Reading a nanobody interface on a DUF5340 family protein, one variant at a time

The target is a DUF5340 family protein from Anthocerotibacteraceae, and the sequence used may be one domain of it: MQHMPVPAPILYETLLALLEQQTMDRATREDPKSVSQVQEVIRTLRKALALQKQMEEHWTTQGFLIDHRWS
The starting binder is a nanobody (VHH), numbered straight along the chain: EVQLLESGGGLVQPGGSLRLSCAASGRTFSIYLMAWFRQAPGKERELVSEINRYGNTYYADSVKGRFTISRDNSKNTLYLQMNSLKPEDTAVYYCNAKRSTIGRFADYWGQGTLVTVSS

Predicted starting complex, target first:
């Protein structure tokens, strides 16, 4: 059995929660000119997670066991 | 949790306008990142616009200046005003609500509403 180690979903959720709820809140109030860039970081992380899910689907069809680290 | 129902799609001539609505039910609407996505036949779903809980908006380059996203938290409704429509805007439009918290990732989708722009 070959294992494929990948970042656990909780790692993405933690980054996104911080950015969406704390960074965005502060930027919106105190540095509005940076808001669009914070939004871009958030969208990029969501895209990265979506791509990881696609790779996991592929690896599963190839017989790998997906190993979410470290959850 | 959250159920989303889009409406307002239909057939419209190039240059015309439509207003899409997305009625949300369930949990508090005001805390979600709300978005519109679209998917044309044979293509991947793409982000059209989003509006966060603070009112900050984003628009894809292809719709910037023509589409306006808004939300009414008192009515739990998301809107997309689409002006100067082009045949390229033809797609199924989906409402989306997202929220990330530690240990939980909420991601809700509506069933979609068809917009056809054709002469």
């Amino acid at each position: 059995m070959q294992h494929m180690p990948v970042p656990a979903p909780i790692l993405y959720e933690t980054l996104l929660a911080l950015l969406e709820q704390q960074t965005m809140d502060r930027a919106t109030r105190e540095d509005p000119k940076s808001v669009s860039q914070v939004q871009e970081v958030i969208r990029t992380l969501r895209k990265a997670l979506a791509l990881q899910k696609q790779m996991e689907e592929h690896w599963t069809t190839q017989g790998f066991l997906i190993d979410h680290r470290w959850s | 949790e959250v159920q989303l129902l889009e409406s307002g799609g239909g057939l419209v001539q190039p240059g015309g306008s439509l207003r899409l609505s997305c009625a949300a039910s369930g949990r508090t609407f005001s805390i979600y990142l709300m978005a519109w996505f679209r998917q044309a036949p044979g293509k991947e779903r793409e982000l059209v616009s989003e509006i966060n809980r603070y009112g900050n908006t984003y628009y894809a380059d292809s719709v910037k200046g023509r589409f306006t996203i808004s939300r009414d938290n008192s009515k739990n409704t998301l809107y997309l005003q689409m002006n100067s429509l082009k045949p390229e805007d033809t797609a199924v439009y989906y409402c989306n609500a997202k929220r990330s918290t530690i240990g939980r990732f909420a991601d809700y989708w509506g069933q979609g509403t068809l917009v056809t722009v054709s002469s």

Every structure and every verdict below comes from computation, with each call on binding resting on a modelled interface and not on a measurement.

The first variant carried Y54F/K98F, one change in CDR2 and one in CDR3. The starting nanobody had not been placed reliably on the target, so neither Tyr54 nor Lys98 had contacts worth describing. Against that start, the pair was computed to be strongly favorable, and it became the new parent sequence. In the model, the binder's Phe54 lay against Met24 and Asp25 of the target, while Phe98 rested on Glu20 and Arg46. A likely reason is that a phenylalanine ring is easier to bury at position 98 than a charged lysine, though the two changes were never separated.

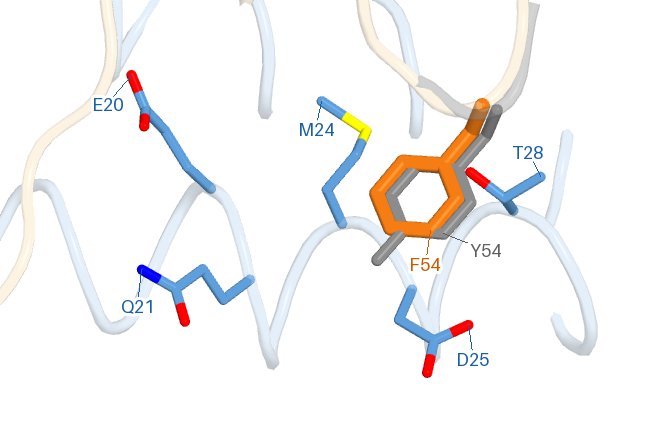
Close-up of Y54F, with the old side chain in gray, the new one in orange and the target's Glu20, Gln21, Met24, Asp25 and Thr28 in blue. Throughout, dashed lines are the polar contacts of just the one model drawn; the text follows the consensus of the predictions, so the two can differ.

The next variant, F54I/F98P, altered the same two positions. In the parent sequence, Phe54 covered Met24 and Asp25, and Phe98 covered Glu20 and Arg46. Replacing both was computed to be strongly unfavorable, so the parent sequence stayed as it was. The model no longer gave a dependable arrangement of the two chains, which leaves no new contacts to compare. Both changes removed an aromatic ring, and that shared loss probably mattered, but the pairing hides how much each one cost.

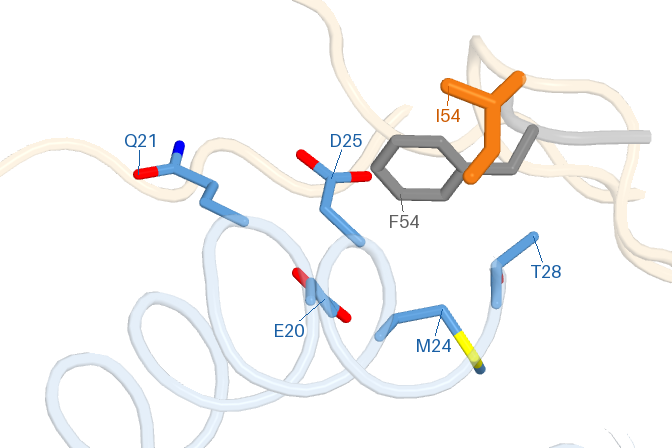
Close-up of F54I, with the target's Glu20, Gln21, Met24, Asp25 and Thr28.

N96H/F98Y/R99K put three changes side by side in CDR3. Asn96 had been hydrogen bonded to the target's Arg46, Phe98 sat on Glu20 and Arg46, and Arg99 made only light contact with Glu20 and Gln21. The prediction was strongly unfavorable, and the parent sequence was kept. Again the binder could not be placed with any assurance, so the fate of each contact is unknown. One possibility is that histidine could not replace asparagine's hydrogen bond to Arg46. Tyrosine at 98 is also more polar than phenylalanine, and nothing here tells the changes apart.

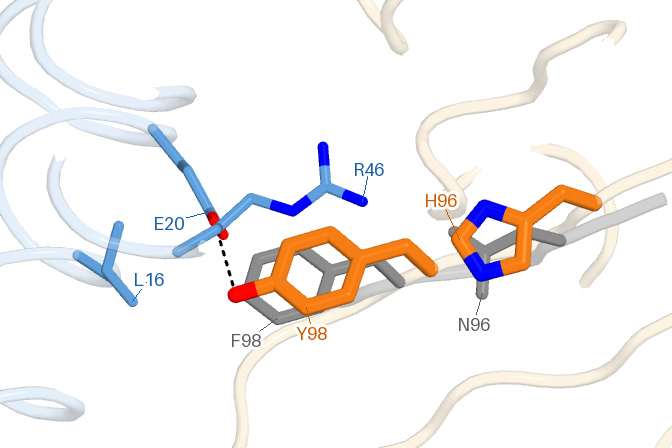
Close-up of F98Y and N96H, with the target's Leu16, Glu20 and Arg46.

N96D/S100G returned to CDR3. Asn96 held its hydrogen bond to Arg46. Ser100 did several jobs: its side chain hydrogen bonded to the backbone of Glu13 and packed on Leu16 and Ala17, while its own backbone bonded to Glu20 and Gln21. This variant was computed to be unfavorable, though less severely than the previous one, and it was not carried forward. Asp96 did form a salt bridge with Arg46, yet Gly100 kept only the backbone bond to Gln21. In CDR2, Arg53 gained hydrogen bonds to the backbones of Glu20 and Gln21, and Asn56 exchanged its bond to Thr28 for a backbone bond to Gln39, replacing one from Thr57. Glycine has no side chain to reach Glu13, Leu16 or Ala17, which may explain why the new salt bridge was not enough.

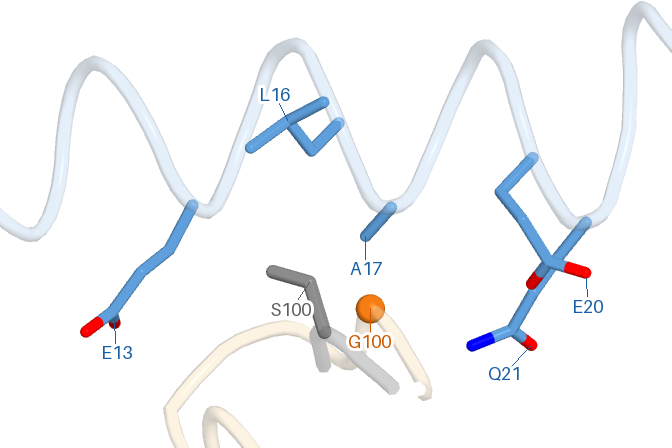
Close-up of S100G, with the target's Glu13, Leu16, Ala17, Glu20 and Gln21.

L33E/F54N joined a change in CDR1 to one in CDR2. Leu33 had brushed against Glu20, Ile42 and Arg46, and Phe54 was packed on Met24 and Asp25. Together the changes were computed to be strongly unfavorable, and the parent sequence held. Asn54 hydrogen bonded to Asp25 and leaned on Thr28, but it lost Met24. Nearby, Arg53 gained a salt bridge with Asp25, and a backbone bond to Gln39 passed from Thr57 to Asn56. The clearest suspect is Glu33, which placed a negative charge close to the target's own negative Glu20.

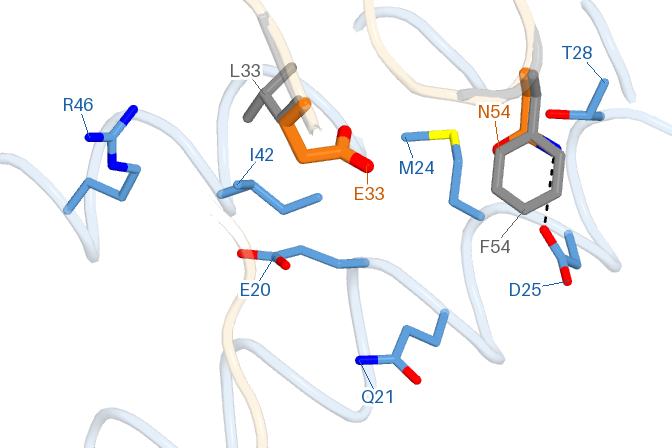
Close-up of F54N and L33E, with the target's Glu20, Gln21, Met24, Asp25, Thr28, Ile42 and Arg46.

Y58S/S100Y made one side chain smaller and another larger. Tyr58, in CDR2, lay over the target's Arg43. Ser100, in CDR3, kept its links to Glu13, Glu20 and Gln21 and its packing on Leu16 and Ala17. This combination, too, was predicted to be strongly unfavorable and was left out. No trustworthy placement came back, so the lost contacts cannot be traced individually. Size offers a plausible reading: serine is too small to cover Arg43 as tyrosine did, and tyrosine may be too bulky for the spot serine filled.

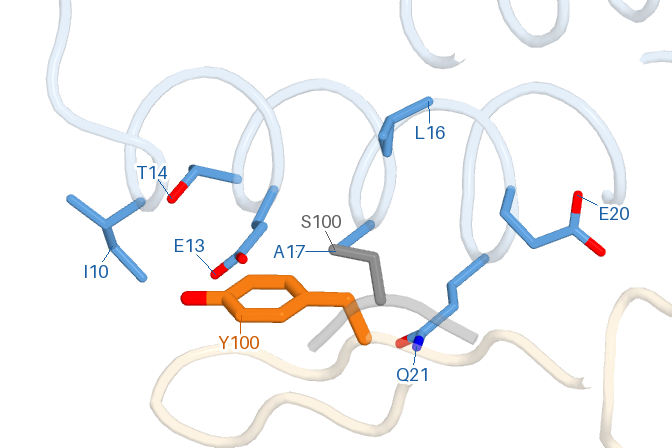
Close-up of S100Y, with the target's Ile10, Glu13, Thr14, Leu16, Ala17, Glu20 and Gln21.

E50Q/R53Y changed two charged residues of CDR2. Glu50 packed on Arg43 and formed a salt bridge with it, whereas Arg53 had only a passing contact with Gln21. The computed result was strongly unfavorable, leaving the parent sequence in place. The model did not settle on a usable pose. Glutamine is close to glutamate in size but carries no charge, so it cannot form the salt bridge to Arg43. That loss is a reasonable candidate, with the part played by Tyr53 unresolved.

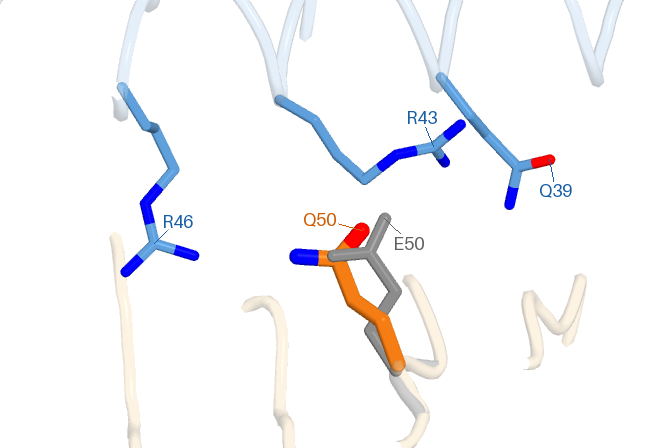
Close-up of E50Q, laid onto the earlier design's pose, with the target's Gln39, Arg43 and Arg46.

With Y58R/I102S, one change fell in CDR2 and the other in CDR3. Tyr58 was packed on Arg43, and Ile102 lightly touched Ile10, Thr14 and Ala17. The variant was computed to be strongly unfavorable and went no further. Arg58 turned to Gln39 and Glu40 and formed a salt bridge with Glu40, while Ser102 retained only a slight contact with Ala17. Arg53 picked up a hydrogen bond to the backbone of Glu20, and Thr101 packed on Gln21. Glu50, however, lost both its packing and its salt bridge with Arg43, and Thr57 lost its backbone bond to Gln39. Placing a second positive charge near Arg43 may have disturbed that pairing.

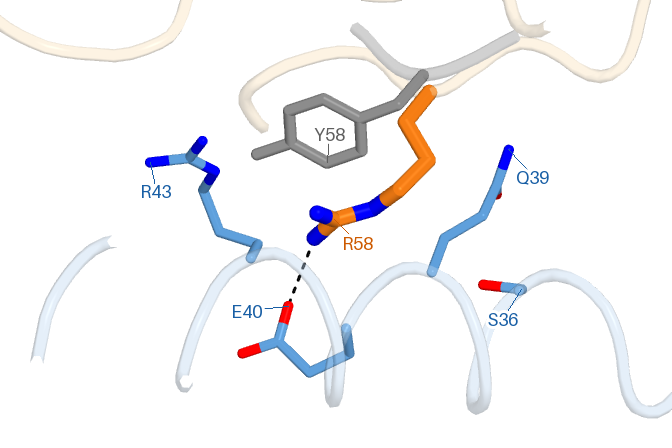
Close-up of Y58R, with the target's Ser36, Gln39, Glu40 and Arg43.

F54H/I102F also paired CDR2 with CDR3. Phe54 covered Met24 and Asp25, and Ile102 was in light contact with Ile10, Thr14 and Ala17. This variant was computed to be favorable by a clear margin and became the parent sequence. His54 hydrogen bonded to Asp25 and packed on Thr28, and Phe102 settled on Ala17 and Leu18. Arg53 gained a salt bridge with Asp25 and a hydrogen bond to the backbone of Glu20. On the other side of the ledger, Asn56 lost its bond to Thr28, Phe105 left Leu49, and a backbone bond to Gln39 moved from Thr57 to Asn56. The larger hydrophobic side chain at 102 probably covered the helix surface better, but the polar gains around Asp25 arrived at the same time.

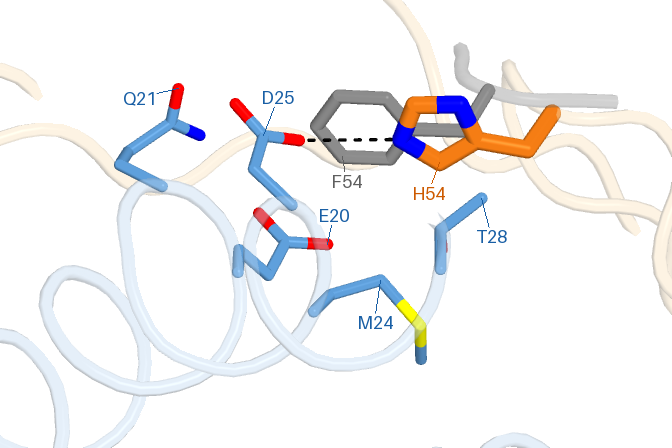
Close-up of F54H, with the target's Glu20, Gln21, Met24, Asp25 and Thr28.

N52L/N56L/R99Q spread three changes over CDR2 and CDR3. In the new parent sequence, Asn52 barely met Met24 and Gln39. Asn56 packed on Val35 and used its backbone to bond with Gln39, and Arg99 hydrogen bonded to Gln21. The prediction came out strongly unfavorable, and the parent sequence was retained. Leu52 did pack on Met24 and Gln39, and Leu56 stayed on Val35 but lost the bond to Gln39. Gln99 had no lasting contact. Glu50 gained packing on Gln39 and Phe105 on Leu49, but the links from Arg53 and His54 to Asp25 disappeared, as did the Ser100 backbone bond to Glu20. The added hydrophobic contact apparently did not make up for the polar contacts lost.

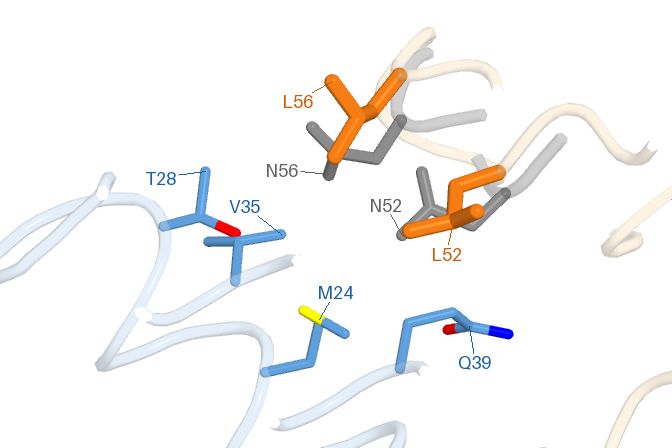
Close-up of N56L and N52L, with the target's Met24, Thr28, Val35 and Gln39.

N56G/R99G/T101G introduced three glycines. Asn56 had its packing on Val35 and its backbone bond to Gln39, Arg99 its hydrogen bond to Gln21, and Thr101 its packing on Gln21. The set was computed to be strongly unfavorable and was not adopted. Gly56 kept a faint touch on Gln39, Gly101 a faint touch on Gln21, and Gly99 nothing steady. Asn52 gained a hydrogen bond to Gln39, but Ser100 lost its bond to the Glu13 backbone, its packing on Leu16 and its backbone bond to Glu20. Glycine offers no side chain for contact and makes a loop more flexible, which may be why even the unchanged Ser100 lost its hold.

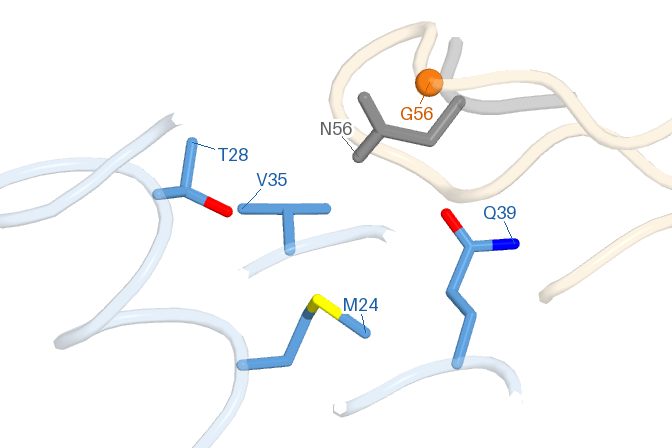
Close-up of N56G, with the target's Met24, Thr28, Val35 and Gln39.

F29I/H54Y/T101S touched all three CDRs. Phe29 in CDR1 had no steady contact with the target. His54 was hydrogen bonded to Asp25 and packed on Thr28, and Thr101 lay on Gln21. The modelled outcome was favorable, again by a clear margin, and this variant became the parent sequence. Tyr54 packed on Met24, Asp25 and Thr28 while keeping a hydrogen bond to Asp25. Ser101 still lay on Gln21, and Ile29 remained out of contact. Arg53 lost its links to Asp25 and the Glu20 backbone. Tyrosine probably suits this spot because it joins a broad ring to a polar group, although the other two changes may have contributed.

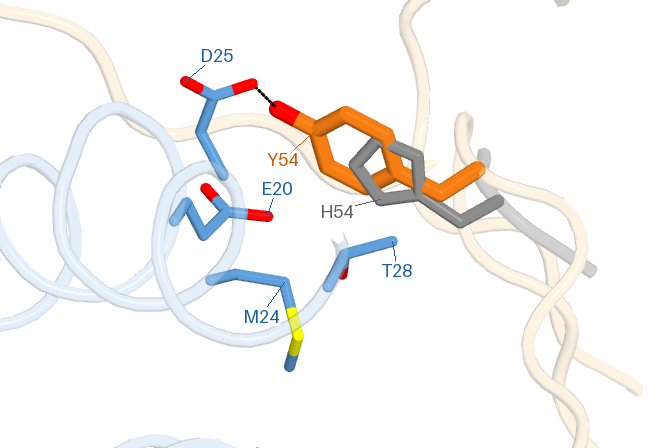
Close-up of H54Y, with the target's Glu20, Met24, Asp25 and Thr28.

N56S/R99G tested two of these loop positions again. Asn56 was now hydrogen bonded to Thr28 and packed on Val35, and Arg99 had a light contact with Glu20 and Gln21. The pair was computed to be strongly unfavorable, so the parent sequence did not change. Ser56 only grazed Val35, and Gly99 only grazed Glu20. Glu50 and Asn52 each gained a hydrogen bond to Gln39. Meanwhile Ser100 lost its bonds to the Glu13 backbone and to Glu20, and Ser101 came away from Gln21. Serine is shorter than asparagine and may not reach both Thr28 and Val35.

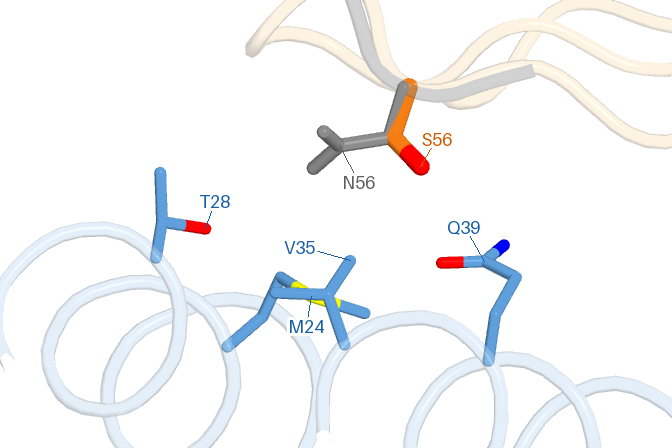
Close-up of N56S, with the target's Met24, Thr28, Val35 and Gln39.

T57A/F98L/F105N combined one CDR2 change with two in CDR3. Thr57 made slight contact with Gln39, Phe98 packed on Leu16, Glu20 and Arg46, and Phe105 packed on Glu13. Making all three changes was computed to be strongly unfavorable, and the parent sequence remained. The partners could not be docked convincingly in the model, so there are no replacement contacts to report. Two aromatic rings vanished at once, which likely weakened the CDR3 contact, but the share owed to each is unknown.

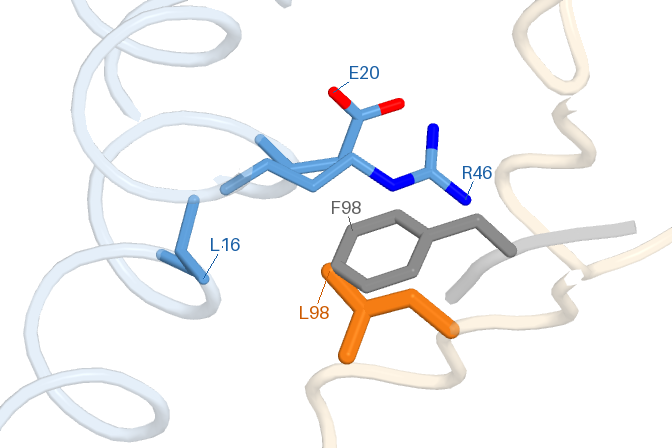
Close-up of F98L, with the target's Leu16, Glu20 and Arg46.

F98W/S100R enlarged two CDR3 side chains. Phe98 rested on Leu16, Glu20 and Arg46, while Ser100 kept its hydrogen bonds to Glu13, Glu20 and Gln21 and its packing on Leu16 and Ala17. The prediction was strongly unfavorable, and the variant was set aside. Trp98 held on to Leu16 and Arg46 and exchanged Glu20 for Ile42. Arg100 packed on Glu13, Leu16 and Ala17, but lost the side-chain bond to the Glu13 backbone and the backbone bond to Glu20. The extra bulk may have upset a close fit, since much of the packing survived.

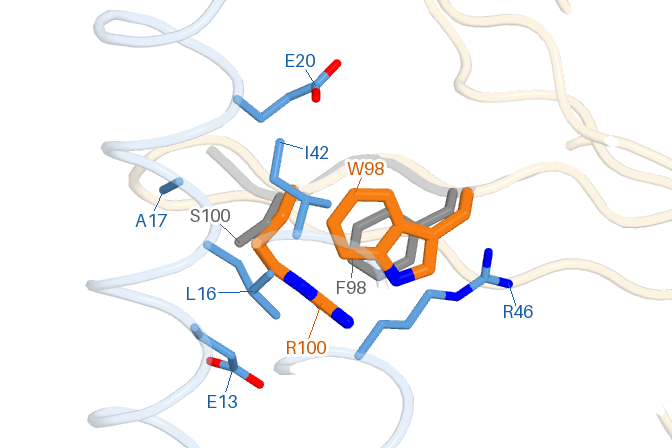
Close-up of S100R and F98W, with the target's Glu13, Leu16, Ala17, Glu20, Ile42 and Arg46.

T57I/R99L replaced two residues at the margins of the contact. Thr57 barely reached Gln39, and Arg99 lightly touched Glu20 and Gln21. Here the computation saw no real difference, neither favorable nor unfavorable, and the parent sequence was kept. Ile57 and Leu99 made the same light contacts as their predecessors. Arg53 gained a hydrogen bond to Gln21, Ser100 one to the backbone of Ala17, and Tyr54 swapped its bond to Asp25 for one to the backbone of Glu20. Such slight contacts probably leave both positions some freedom, at least for this pair of changes.

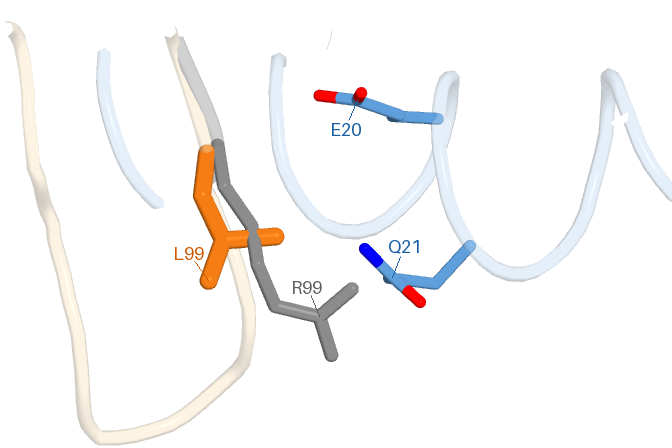
Close-up of R99L, with the target's Glu20 and Gln21.

R53S/S101R took an arginine out of CDR2 and put one into CDR3. Arg53 just touched Gln21, and Ser101 packed on the same residue. This variant was computed to be strongly unfavorable and was not carried forward. Ser53 had no steady contact, and Arg101 spread thinly over Glu13, Ala17 and Gln21. Tyr54, itself unchanged, lost its hydrogen bond to Asp25 and its packing on Thr28. A long, charged arginine may fit poorly where a small serine sat, though the loss of Arg53 could also have played a part.

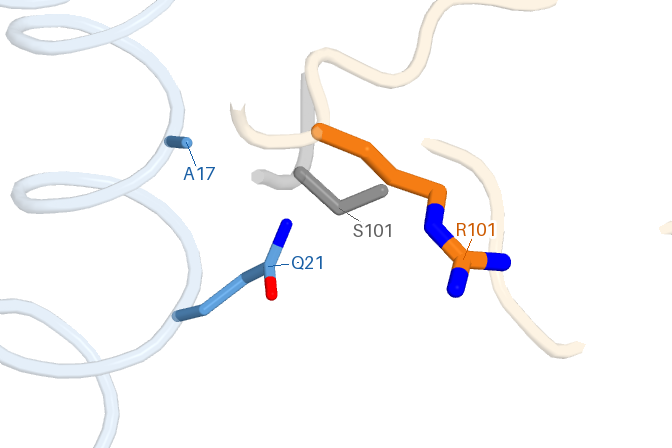
Close-up of S101R, with the target's Ala17 and Gln21.

Y58W/S100D placed a larger ring in CDR2 and a negative charge in CDR3. Tyr58 covered Arg43, and Ser100 had its usual bonds to Glu13, Glu20 and Gln21 beside its packing on Leu16 and Ala17. The outcome was computed to be strongly unfavorable, and the parent sequence stood. Trp58 still packed on Arg43. Asp100 packed on Glu13, Leu16 and Ala17 and kept both backbone bonds, but its side chain no longer bonded to the Glu13 backbone, and Ser101 lost Gln21. Setting aspartate beside the target's Glu13 brings two negative charges together, a likely penalty.

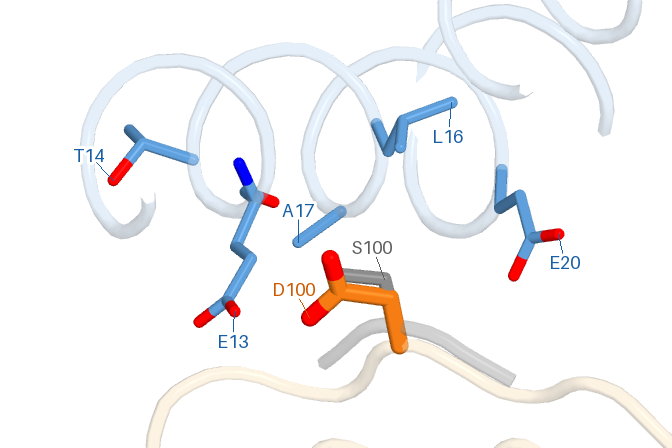
Close-up of S100D, with the target's Glu13, Thr14, Leu16, Ala17 and Glu20.

The best design of the run was therefore the one set by F29I/H54Y/T101S. It differs from the starting nanobody by F29I/K98F/T101S/I102F, since position 54 passed through phenylalanine and histidine and came back to tyrosine. Compared with the start, it is computed to be strongly favorable, with a confidently modelled interface.

The final sequence: EVQLLESGGGLVQPGGSLRLSCAASGRTISIYLMAWFRQAPGKERELVSEINRYGNTYYADSVKGRFTISRDNSKNTLYLQMNSLKPEDTAVYYCNAFRSSFGRFADYWGQGTLVTVSS

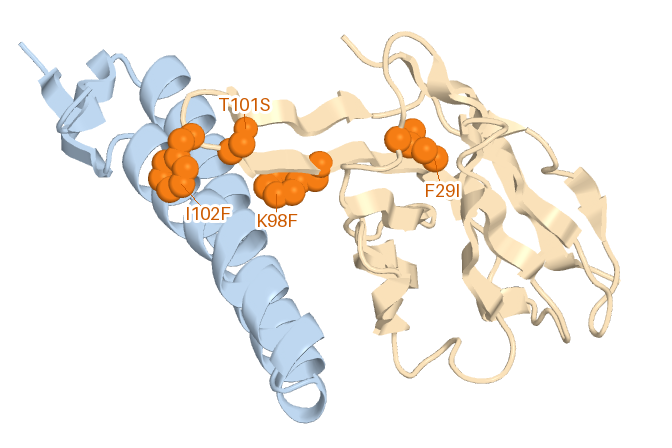
The whole final complex, with the target in pale blue, the binder in pale orange and the side chains that differ from the start shown as orange spheres.

What the predictions favor is a binder that meets this helical surface with a few well-placed rings and a set of precise polar contacts. In CDR2, position 54 wants an aromatic side chain over Met24, Asp25 and Thr28, preferably one that can also hydrogen bond to Asp25; isoleucine and asparagine appeared only in unfavorable variants. Glu50 and Tyr58 work together on Arg43, one through charge and the other through its ring, with Leu47 of the framework packing on the same residue. Asn56 serves Thr28 and Val35, and no variant that replaced it with leucine, glycine or serine did well.

In CDR3, phenylalanine is the only residue at 98 found in a favorable variant, where it covers Leu16, Glu20 and Arg46. Phenylalanine at 102 reaches Ala17 and Leu18, and Phe105 packs on Glu13. Asn96 and Asp107 both hold Arg46, by a hydrogen bond and a salt bridge respectively. Positions 100 and 101 favor serine: it is small and polar, and at 100 it can bond to the Glu13 backbone while the binder's own backbone bonds to Glu20 and Gln21. Glycine, tyrosine, arginine and aspartate at 100 all came in unfavorable variants.

The main things to avoid are negative charge near Glu13 or Glu20, added positive charge near Arg43, and bulk at 100 or 101. Positions 57 and 99 look more tolerant, since isoleucine and leucine there made no real difference together, though glycine at 99 appeared only in unfavorable variants. Almost every change was tried alongside another, so these preferences are best read as strong hints about positions, not as proof for any single substitution.